A nanobody against the cyclin-dependent kinases regulatory subunit

A tyrosine flanked by aspartates sits in a loop of the target, the cyclin-dependent kinases regulatory subunit, beside strands bearing more aromatic and aliphatic side chains. Every structure and binding effect described here is computed, not measured.

The target sequence is: MSHKQIYYSDKYDDDKYEYRHVMLPKDIAKRVPKTHLMSETEWRNLGVQQSQGWVHYMIHQPEPHILLFRRPLPNPK

The starting nanobody is: QVQLQESGGGLVQAGGSLRLSCTYSGQVSSILELGWFRQAPGKERETVATIYRFSGVTQYADAVKGRFTISRDNAKDTVYLEMNSLKPEDTAVYYCASIRIGSSGDRKYNWGQGTQVTVSS

The predicted pose of the binder on its target:
Amino acid sequence: MSHKQIYYSDKYDDDKYEYRHVMLPKDIAKRVPKTHLMSETEWRNLGVQQSQGWVHYMIHQPEPHILLFRRPLPNPK
Amino acid sequence: QVQLQESGGGLVQAGGSLRLSCTYSGQVSSILELGWFRQAPGKERETVATIYRFSGVTQYADAVKGRFTISRDNAKDTVYLEMNSLKPEDTAVYYCASIRIGSSGDRKYNWGQGTQVTVSS
């Protein structure tokens, strides 16, 4: 079934950051730039809807349709 | 957190077969990759096989290529290792692991308890 649904993972954390990944459907994923990590404006223009502070911090090379996000914890350990 | 539980280990004769299973639970939607690892007495833990959870692409250690097959069933939150043509050097504790990615691209592992595989000559 072809879904234009963006999937949002559970969050996980370490001492400094919380993390989440976002899986894009194929038609949206082909619009992901290959040359740079996306700004907030760029990933919101793709349809990703999440609260502020999330940073696209790394390209997941084996599965580039999966966007890796992190943001600082409010109280770092 | 992700919890993993292995099963299917045991004693088997050389040339024989075993199938290991690993069920995982908890924050499973964050898992990007699953794997089987092994540790023989006095040796470091080594990678046996991994599988990307969504694409299904697999990687194998050279020592097991053509003999072992990793697979997953995302609907059952289970990863498998089919082991054929077993050799005494395959004797080890086999661990299942889930893999996520940290800030510097470092792998973050959650480990199962391990299951013993003993291959007699």

Numbering is sequential along each chain, not by an antibody scheme. Initially, the binder's CDR1 lies against target D10, Y12, H21, H60 and L68, its CDR2 against M23, P62, E63 and I66, and its CDR3 against Y17, Y19, Y57 and L68. Each step mutates the reference, the best binder so far.

Is S30L/Y52E an upgrade? No, it is a large predicted downgrade, with no dependable binding mode. In the reference, binder S30 meets target Y12, and binder Y52 rests against P62 and E63. Replacing that ring with a carboxylate beside E63 may cause repulsion, though the leucine could share the blame.

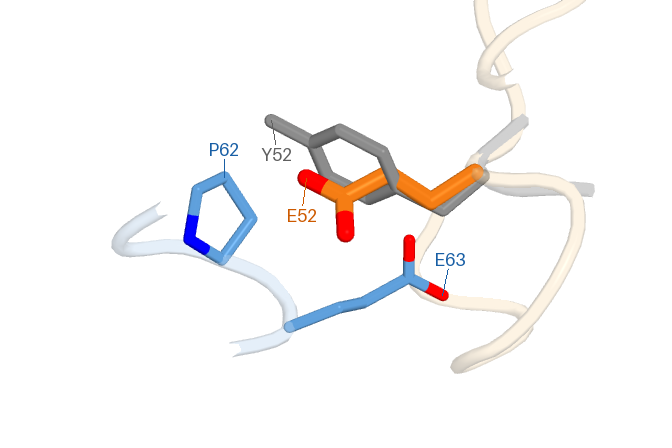
Y52E is overlaid on the earlier pose near target P62 and E63, with the old side chain gray, the new orange and target residues blue. Here and below, any dashes link polar atoms that lie close in one sampled model; the description keeps to bonds found in a majority of the models.

In which direction does F54I/S55A move predicted binding? Downward, and the pose becomes uncertain. In CDR2, F54 covers target M23 and I66, while S55 hydrogen-bonds to target E63. Isoleucine offers less hydrophobic surface and alanine has no hydroxyl, so either loss could matter.

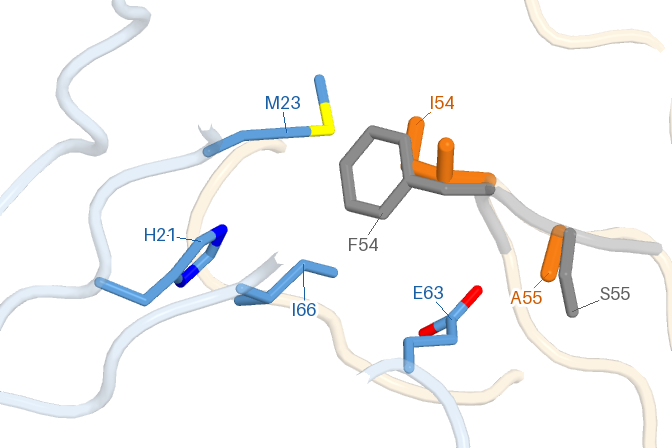
F54I/S55A is overlaid on the earlier pose near target H21, M23, E63 and I66.

Could you say whether S30H/S103R improves affinity? No, predicted affinity drops, and the binder cannot be placed reliably. Its small serines sit against target Y12 and against Y17 and Y19, respectively; either larger replacement might crowd those rings.

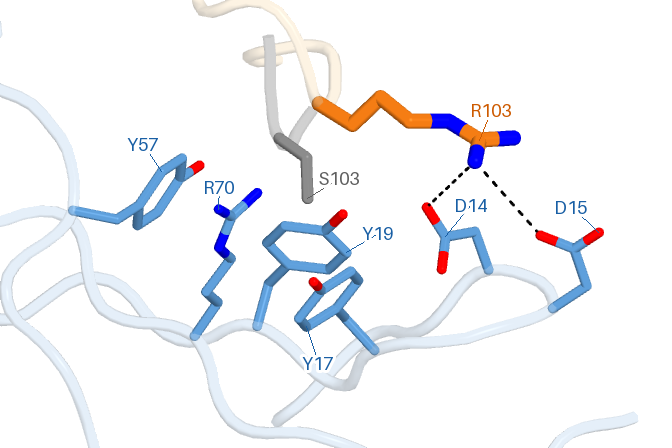
S103R is shown with target D14, D15, Y17, Y19 and R70.

Is G102F an upgrade? No, more of a predicted sidegrade, so it is not kept. The CDR3 glycine only grazes target Y57, whereas phenylalanine reaches Y12, D14 and Y19. Binder Y52 loses touch with target E63, which may offset the added surface.

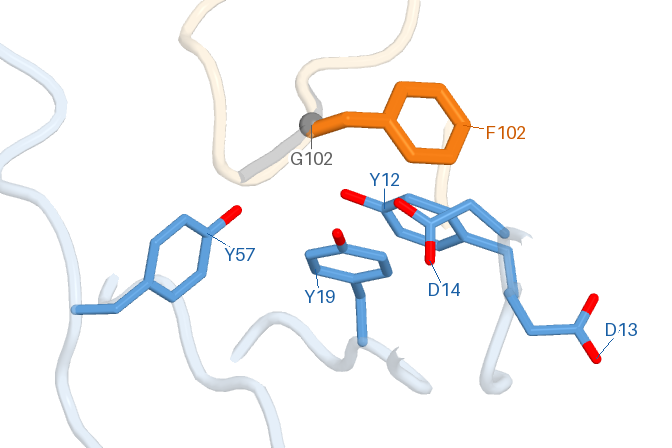
G102F is shown with target Y12, D14, Y19 and Y57.

Which way does Y52F/R100D shift binding? Downward, by prediction, with no trustworthy pose. Binder position 52, beside target P62 and E63, loses its hydroxyl. Binder R100 has no lasting contact here, but reversing its charge near an acidic target loop could also hurt.

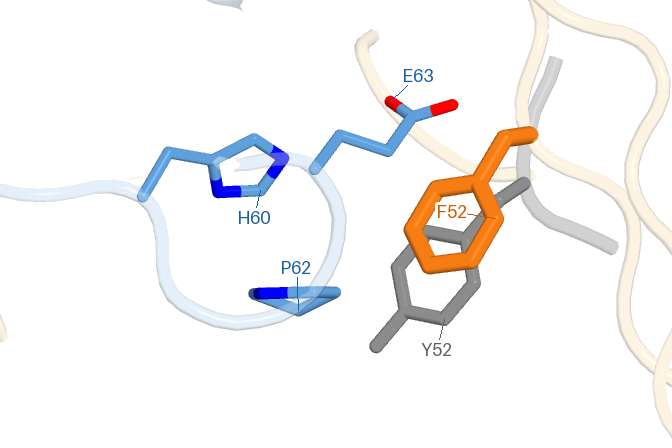
Y52F is shown with target H60, P62 and E63.

Does L32D/S104G improve affinity? No, predicted affinity drops sharply and no clear pose emerges. Binder L32 nestles against target H60 and L68, while S104 only brushes M58. Burying a charge in leucine's place is the likelier cost, though glycine may also loosen CDR3.

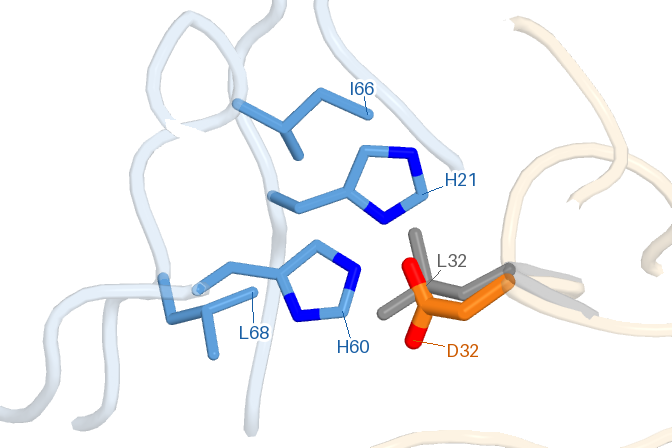
L32D is overlaid on the earlier pose near target H21, H60, I66 and L68.

Is D106N/K108L an upgrade? Yes, a predicted upgrade, and it becomes the reference. Neither original CDR3 residue holds a lasting contact, nor does N106, but L108 reaches target Y12. The backbone hydrogen bond to target H21 also passes from binder S29 to S30. Leucine against an aromatic ring plausibly helps, though neither mutation is tried alone.

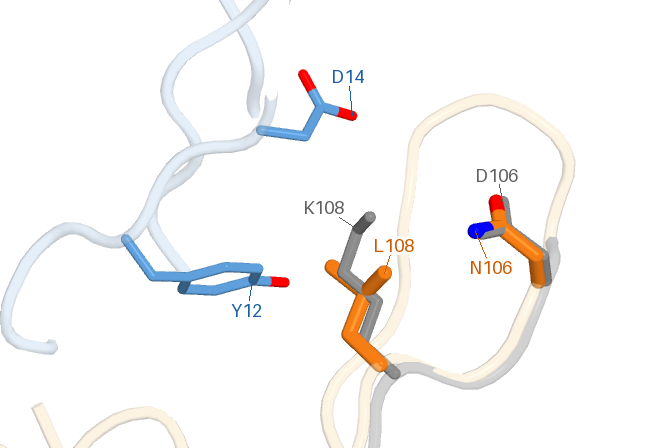
D106N/K108L is shown with target Y12 and D14.

In which direction does S30V move binding? Neither way, by prediction, so serine stays. Valine keeps target Y12 and adds D10, while the H21 backbone bond returns to binder S29. Binder F54 and G102 also gain contacts, with target E63 and Y57, without net benefit. A small side chain seems tolerated here.

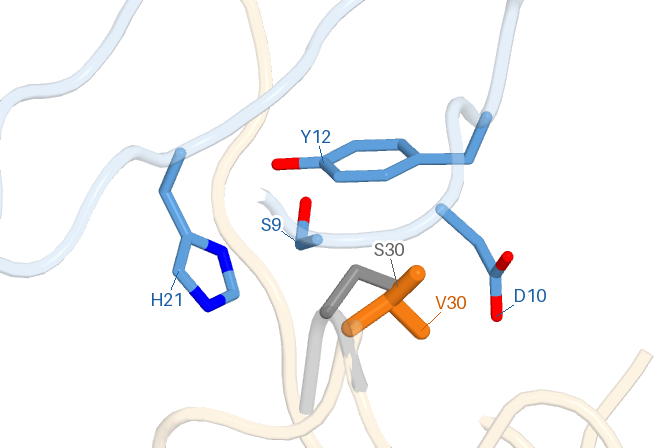
S30V is shown with target S9, D10, Y12 and H21.

Would you tell me whether Y52I/L108G improves affinity? No, predicted affinity falls steeply, leaving the pose unresolved. The binder gives up both the ring against target P62 and E63 and the leucine against Y12, so the cost cannot be assigned to one.

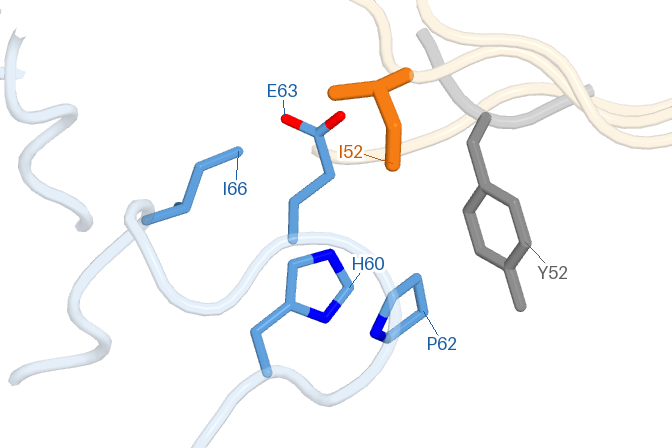
Y52I is shown with target H60, P62, E63 and I66.

Is S55D/G105F an upgrade? No, it is a large predicted downgrade without a credible pose. Aspartate puts a negative charge where binder S55 hydrogen-bonds to target E63, probably repelling it. Replacing G105, which skims target M58, might also strain CDR3.

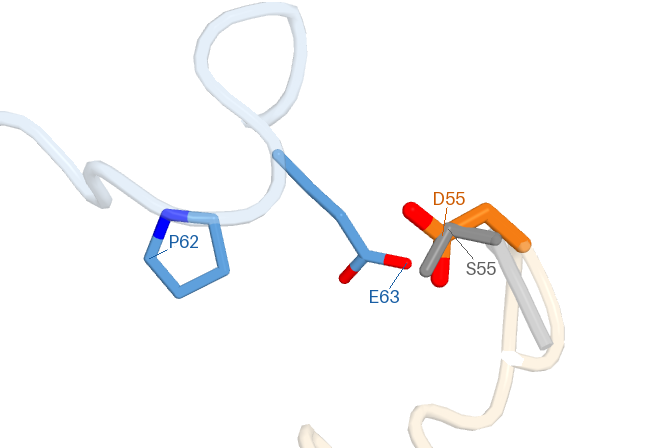
S55D is overlaid on the earlier pose near target P62 and E63.

Which way does L32I shift binding? Downward, by prediction. Isoleucine meets target H21, H60 and I66 just as leucine does in this reference, but binder S103 loses target Y17. The local contacts do not explain the drop; branching nearer the backbone may fit less well.

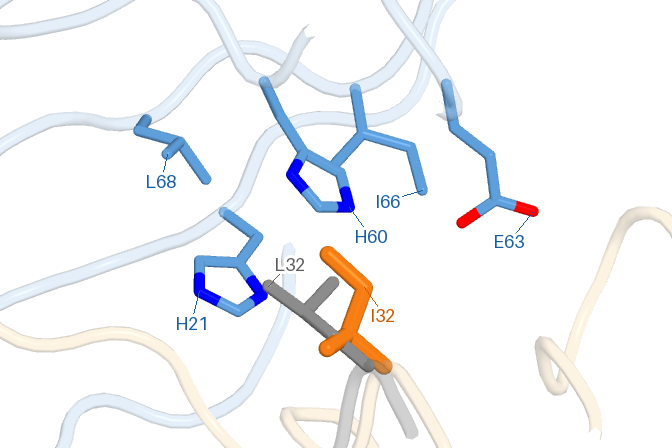
L32I is shown with target H21, H60, I66 and L68.

Does S30W/G102Y improve affinity? No, predicted affinity drops. Binder W30 keeps target Y12 but forfeits the H21 backbone bond, while Y102 reaches Y12, D14 and Y19. Binder S103 trades target Y17 for Y57, I101 loses L68, and L108 loses Y12. The large rings may compete for room around Y12.

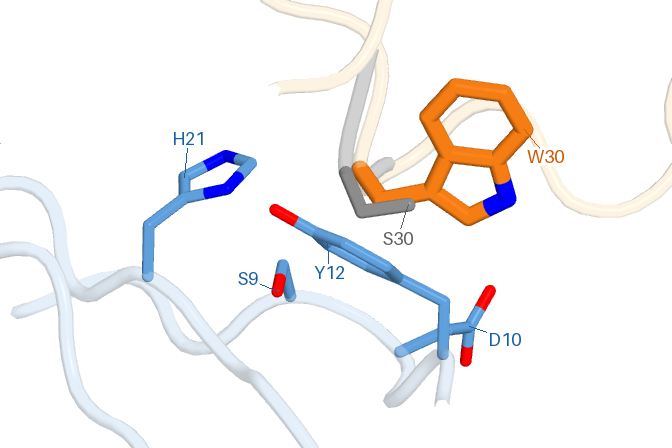
S30W is shown with target S9, D10, Y12 and H21.

Is S104W an upgrade? No, a predicted sidegrade, and it is set aside. Like serine, tryptophan only brushes target M58, suggesting that this CDR3 side chain points mostly away from the interface.

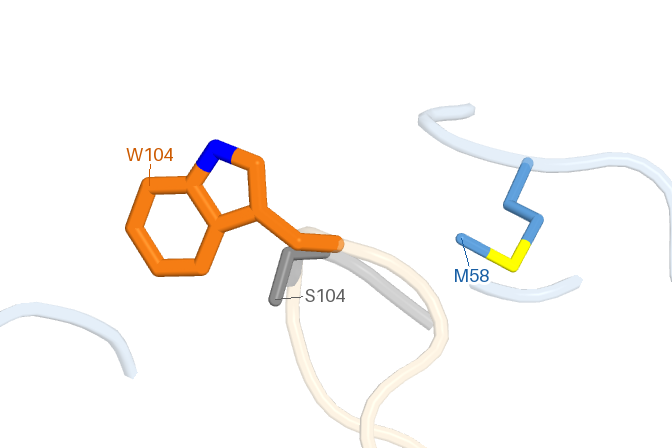
S104W is shown with target M58.

In which direction does I101P/G102T move predicted binding? Strongly upward, making this the reference. Binder P101 keeps the backbone hydrogen bond to target Y12 and the L68 contact that isoleucine has by now. T102 settles against target Y19, which glycine only grazes, although binder S103 loses Y17 and L108 loses Y12. Adding proline and removing glycine may together stiffen CDR3 in a suitable shape.

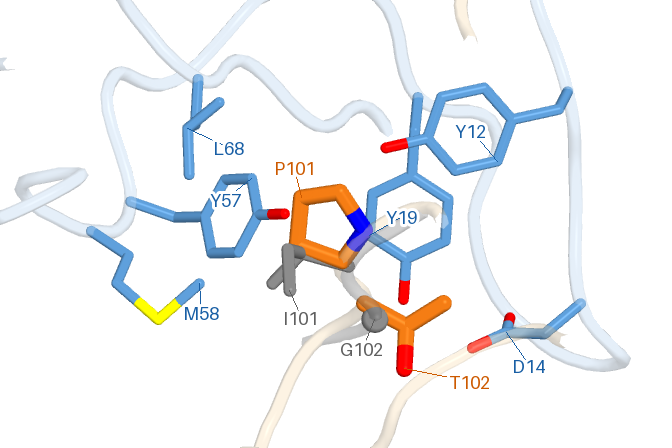
I101P/G102T is shown with target Y12, Y19, Y57 and L68.

Could you say whether T102L improves affinity? Yes, predicted affinity improves, and leucine is carried forward. Threonine meets target Y19, while the longer leucine spans Y12 and Y19. Phenylalanine reaches both in an earlier background without gain, so shape and the surrounding loop probably matter too.

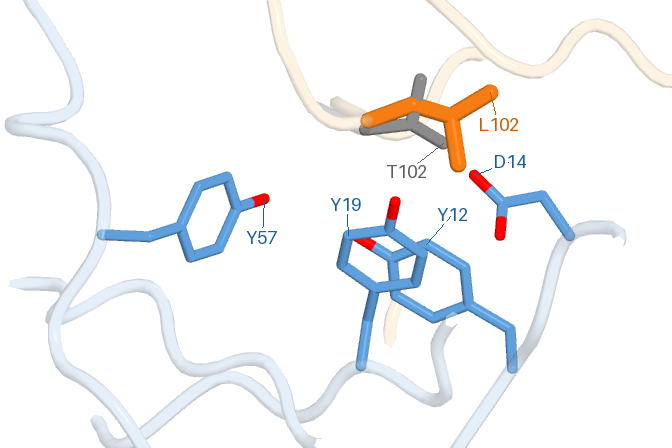
T102L is shown with target Y12, D14, Y19 and Y57.

Is S29Y/L32A an upgrade? No, a large predicted downgrade, and the binder adopts a different pose. Binder S29 now lies against target Y7 and S9 and hydrogen-bonds to D10; tyrosine instead meets Y7, M23 and H21. Binder A32 abandons target H21, H60 and I66 for Y12. Losing either the polar anchor or the hydrophobic one could displace CDR1.

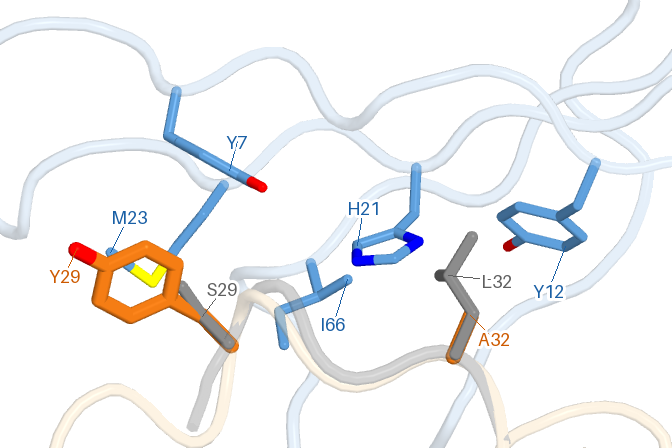
S29Y/L32A is shown with the old binder laid onto the new pose, near target Y7, Y12, H21, M23 and I66.

Which way does S103Y shift predicted binding? Downward. In the current reference, binder S103 hydrogen-bonds through its side chain to target Y19 and R70, and through its backbone to Y19. Tyrosine keeps the backbone bond and leans on Y57 and R70, which apparently cannot replace the serine hydroxyl's bonds.

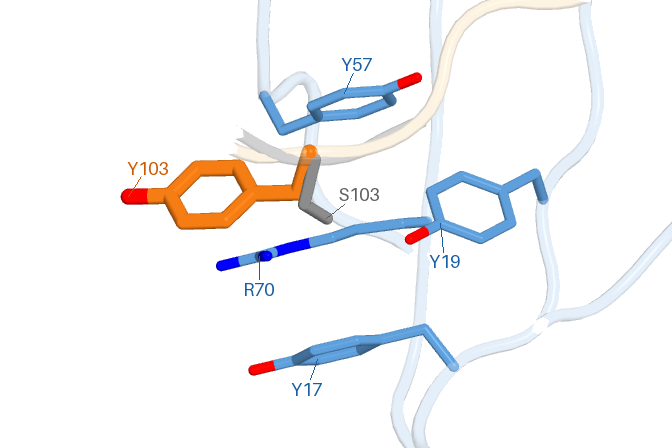
S103Y is shown with target Y17, Y19, Y57 and R70.

Does S103P improve affinity? No, predicted affinity plunges. Proline touches target Y19 and Y57 but, lacking both a hydroxyl and a backbone NH, keeps none of serine's hydrogen bonds. Binder Y52, P101 and L102 also lose target H60, H21 and Y12, respectively, suggesting wider disruption.

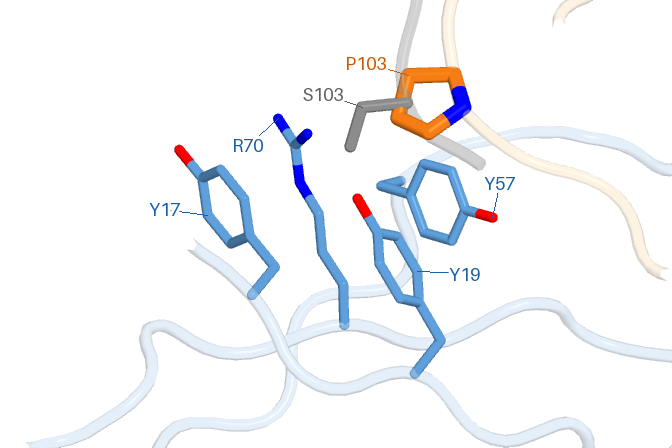
S103P is shown with target Y17, Y19, Y57 and R70.

Is S55P/R100S an upgrade? No, it is a large predicted downgrade with no reliable pose. Proline removes the hydrogen-bond donors that binder S55 offers target E63, while serine removes the arginine that now lies against target Y12. Either could be responsible.

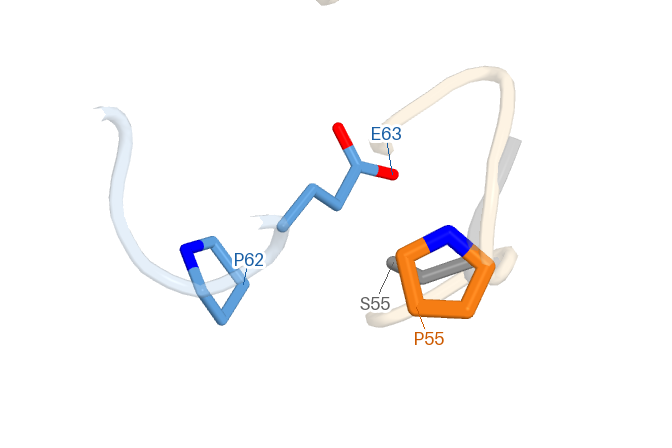
S55P is overlaid on the earlier pose near target P62 and E63.

The best design overall carries I101P/G102L/D106N/K108L, all in CDR3. It is predicted to bind far better than the start, with a confidently modelled interface.

Its sequence is: QVQLQESGGGLVQAGGSLRLSCTYSGQVSSILELGWFRQAPGKERETVATIYRFSGVTQYADAVKGRFTISRDNAKDTVYLEMNSLKPEDTAVYYCASIRPLSSGNRLYNWGQGTQVTVSS

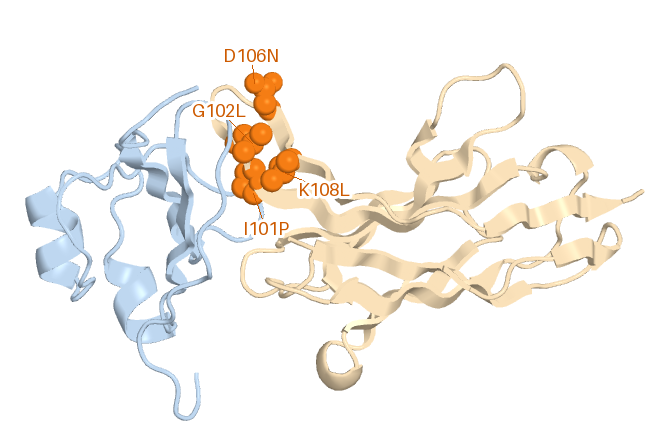
The final complex shows the target in pale blue, the binder in pale orange and the changed side chains as orange spheres.

The predictions favor a binder that gathers around target Y12 and Y19. In CDR3, that means proline at 101 against target H21 and L68, leucine at 102 spanning the tyrosines, and serine at 103 bonding to Y19 and R70. They also favor N106/L108 as a pair, although neither holds a lasting contact in the final model. In CDR1, they favor leucine at 32 against target H21, H60 and I66, with small residues at 29 and 30 beside D10 and Y12.

In CDR2, the favored arrangement keeps aromatic Y52 against target H60, P62 and E63, F54 over M23 and I66, and S55 bonding to E63. The evidence here, as for binder S29 and R100, comes from paired mutations and is less specific. The predictions discourage acids facing target E63, charge or altered shape at binder position 32, and a ring or proline at 103. Added bulk alone earns no predicted gain.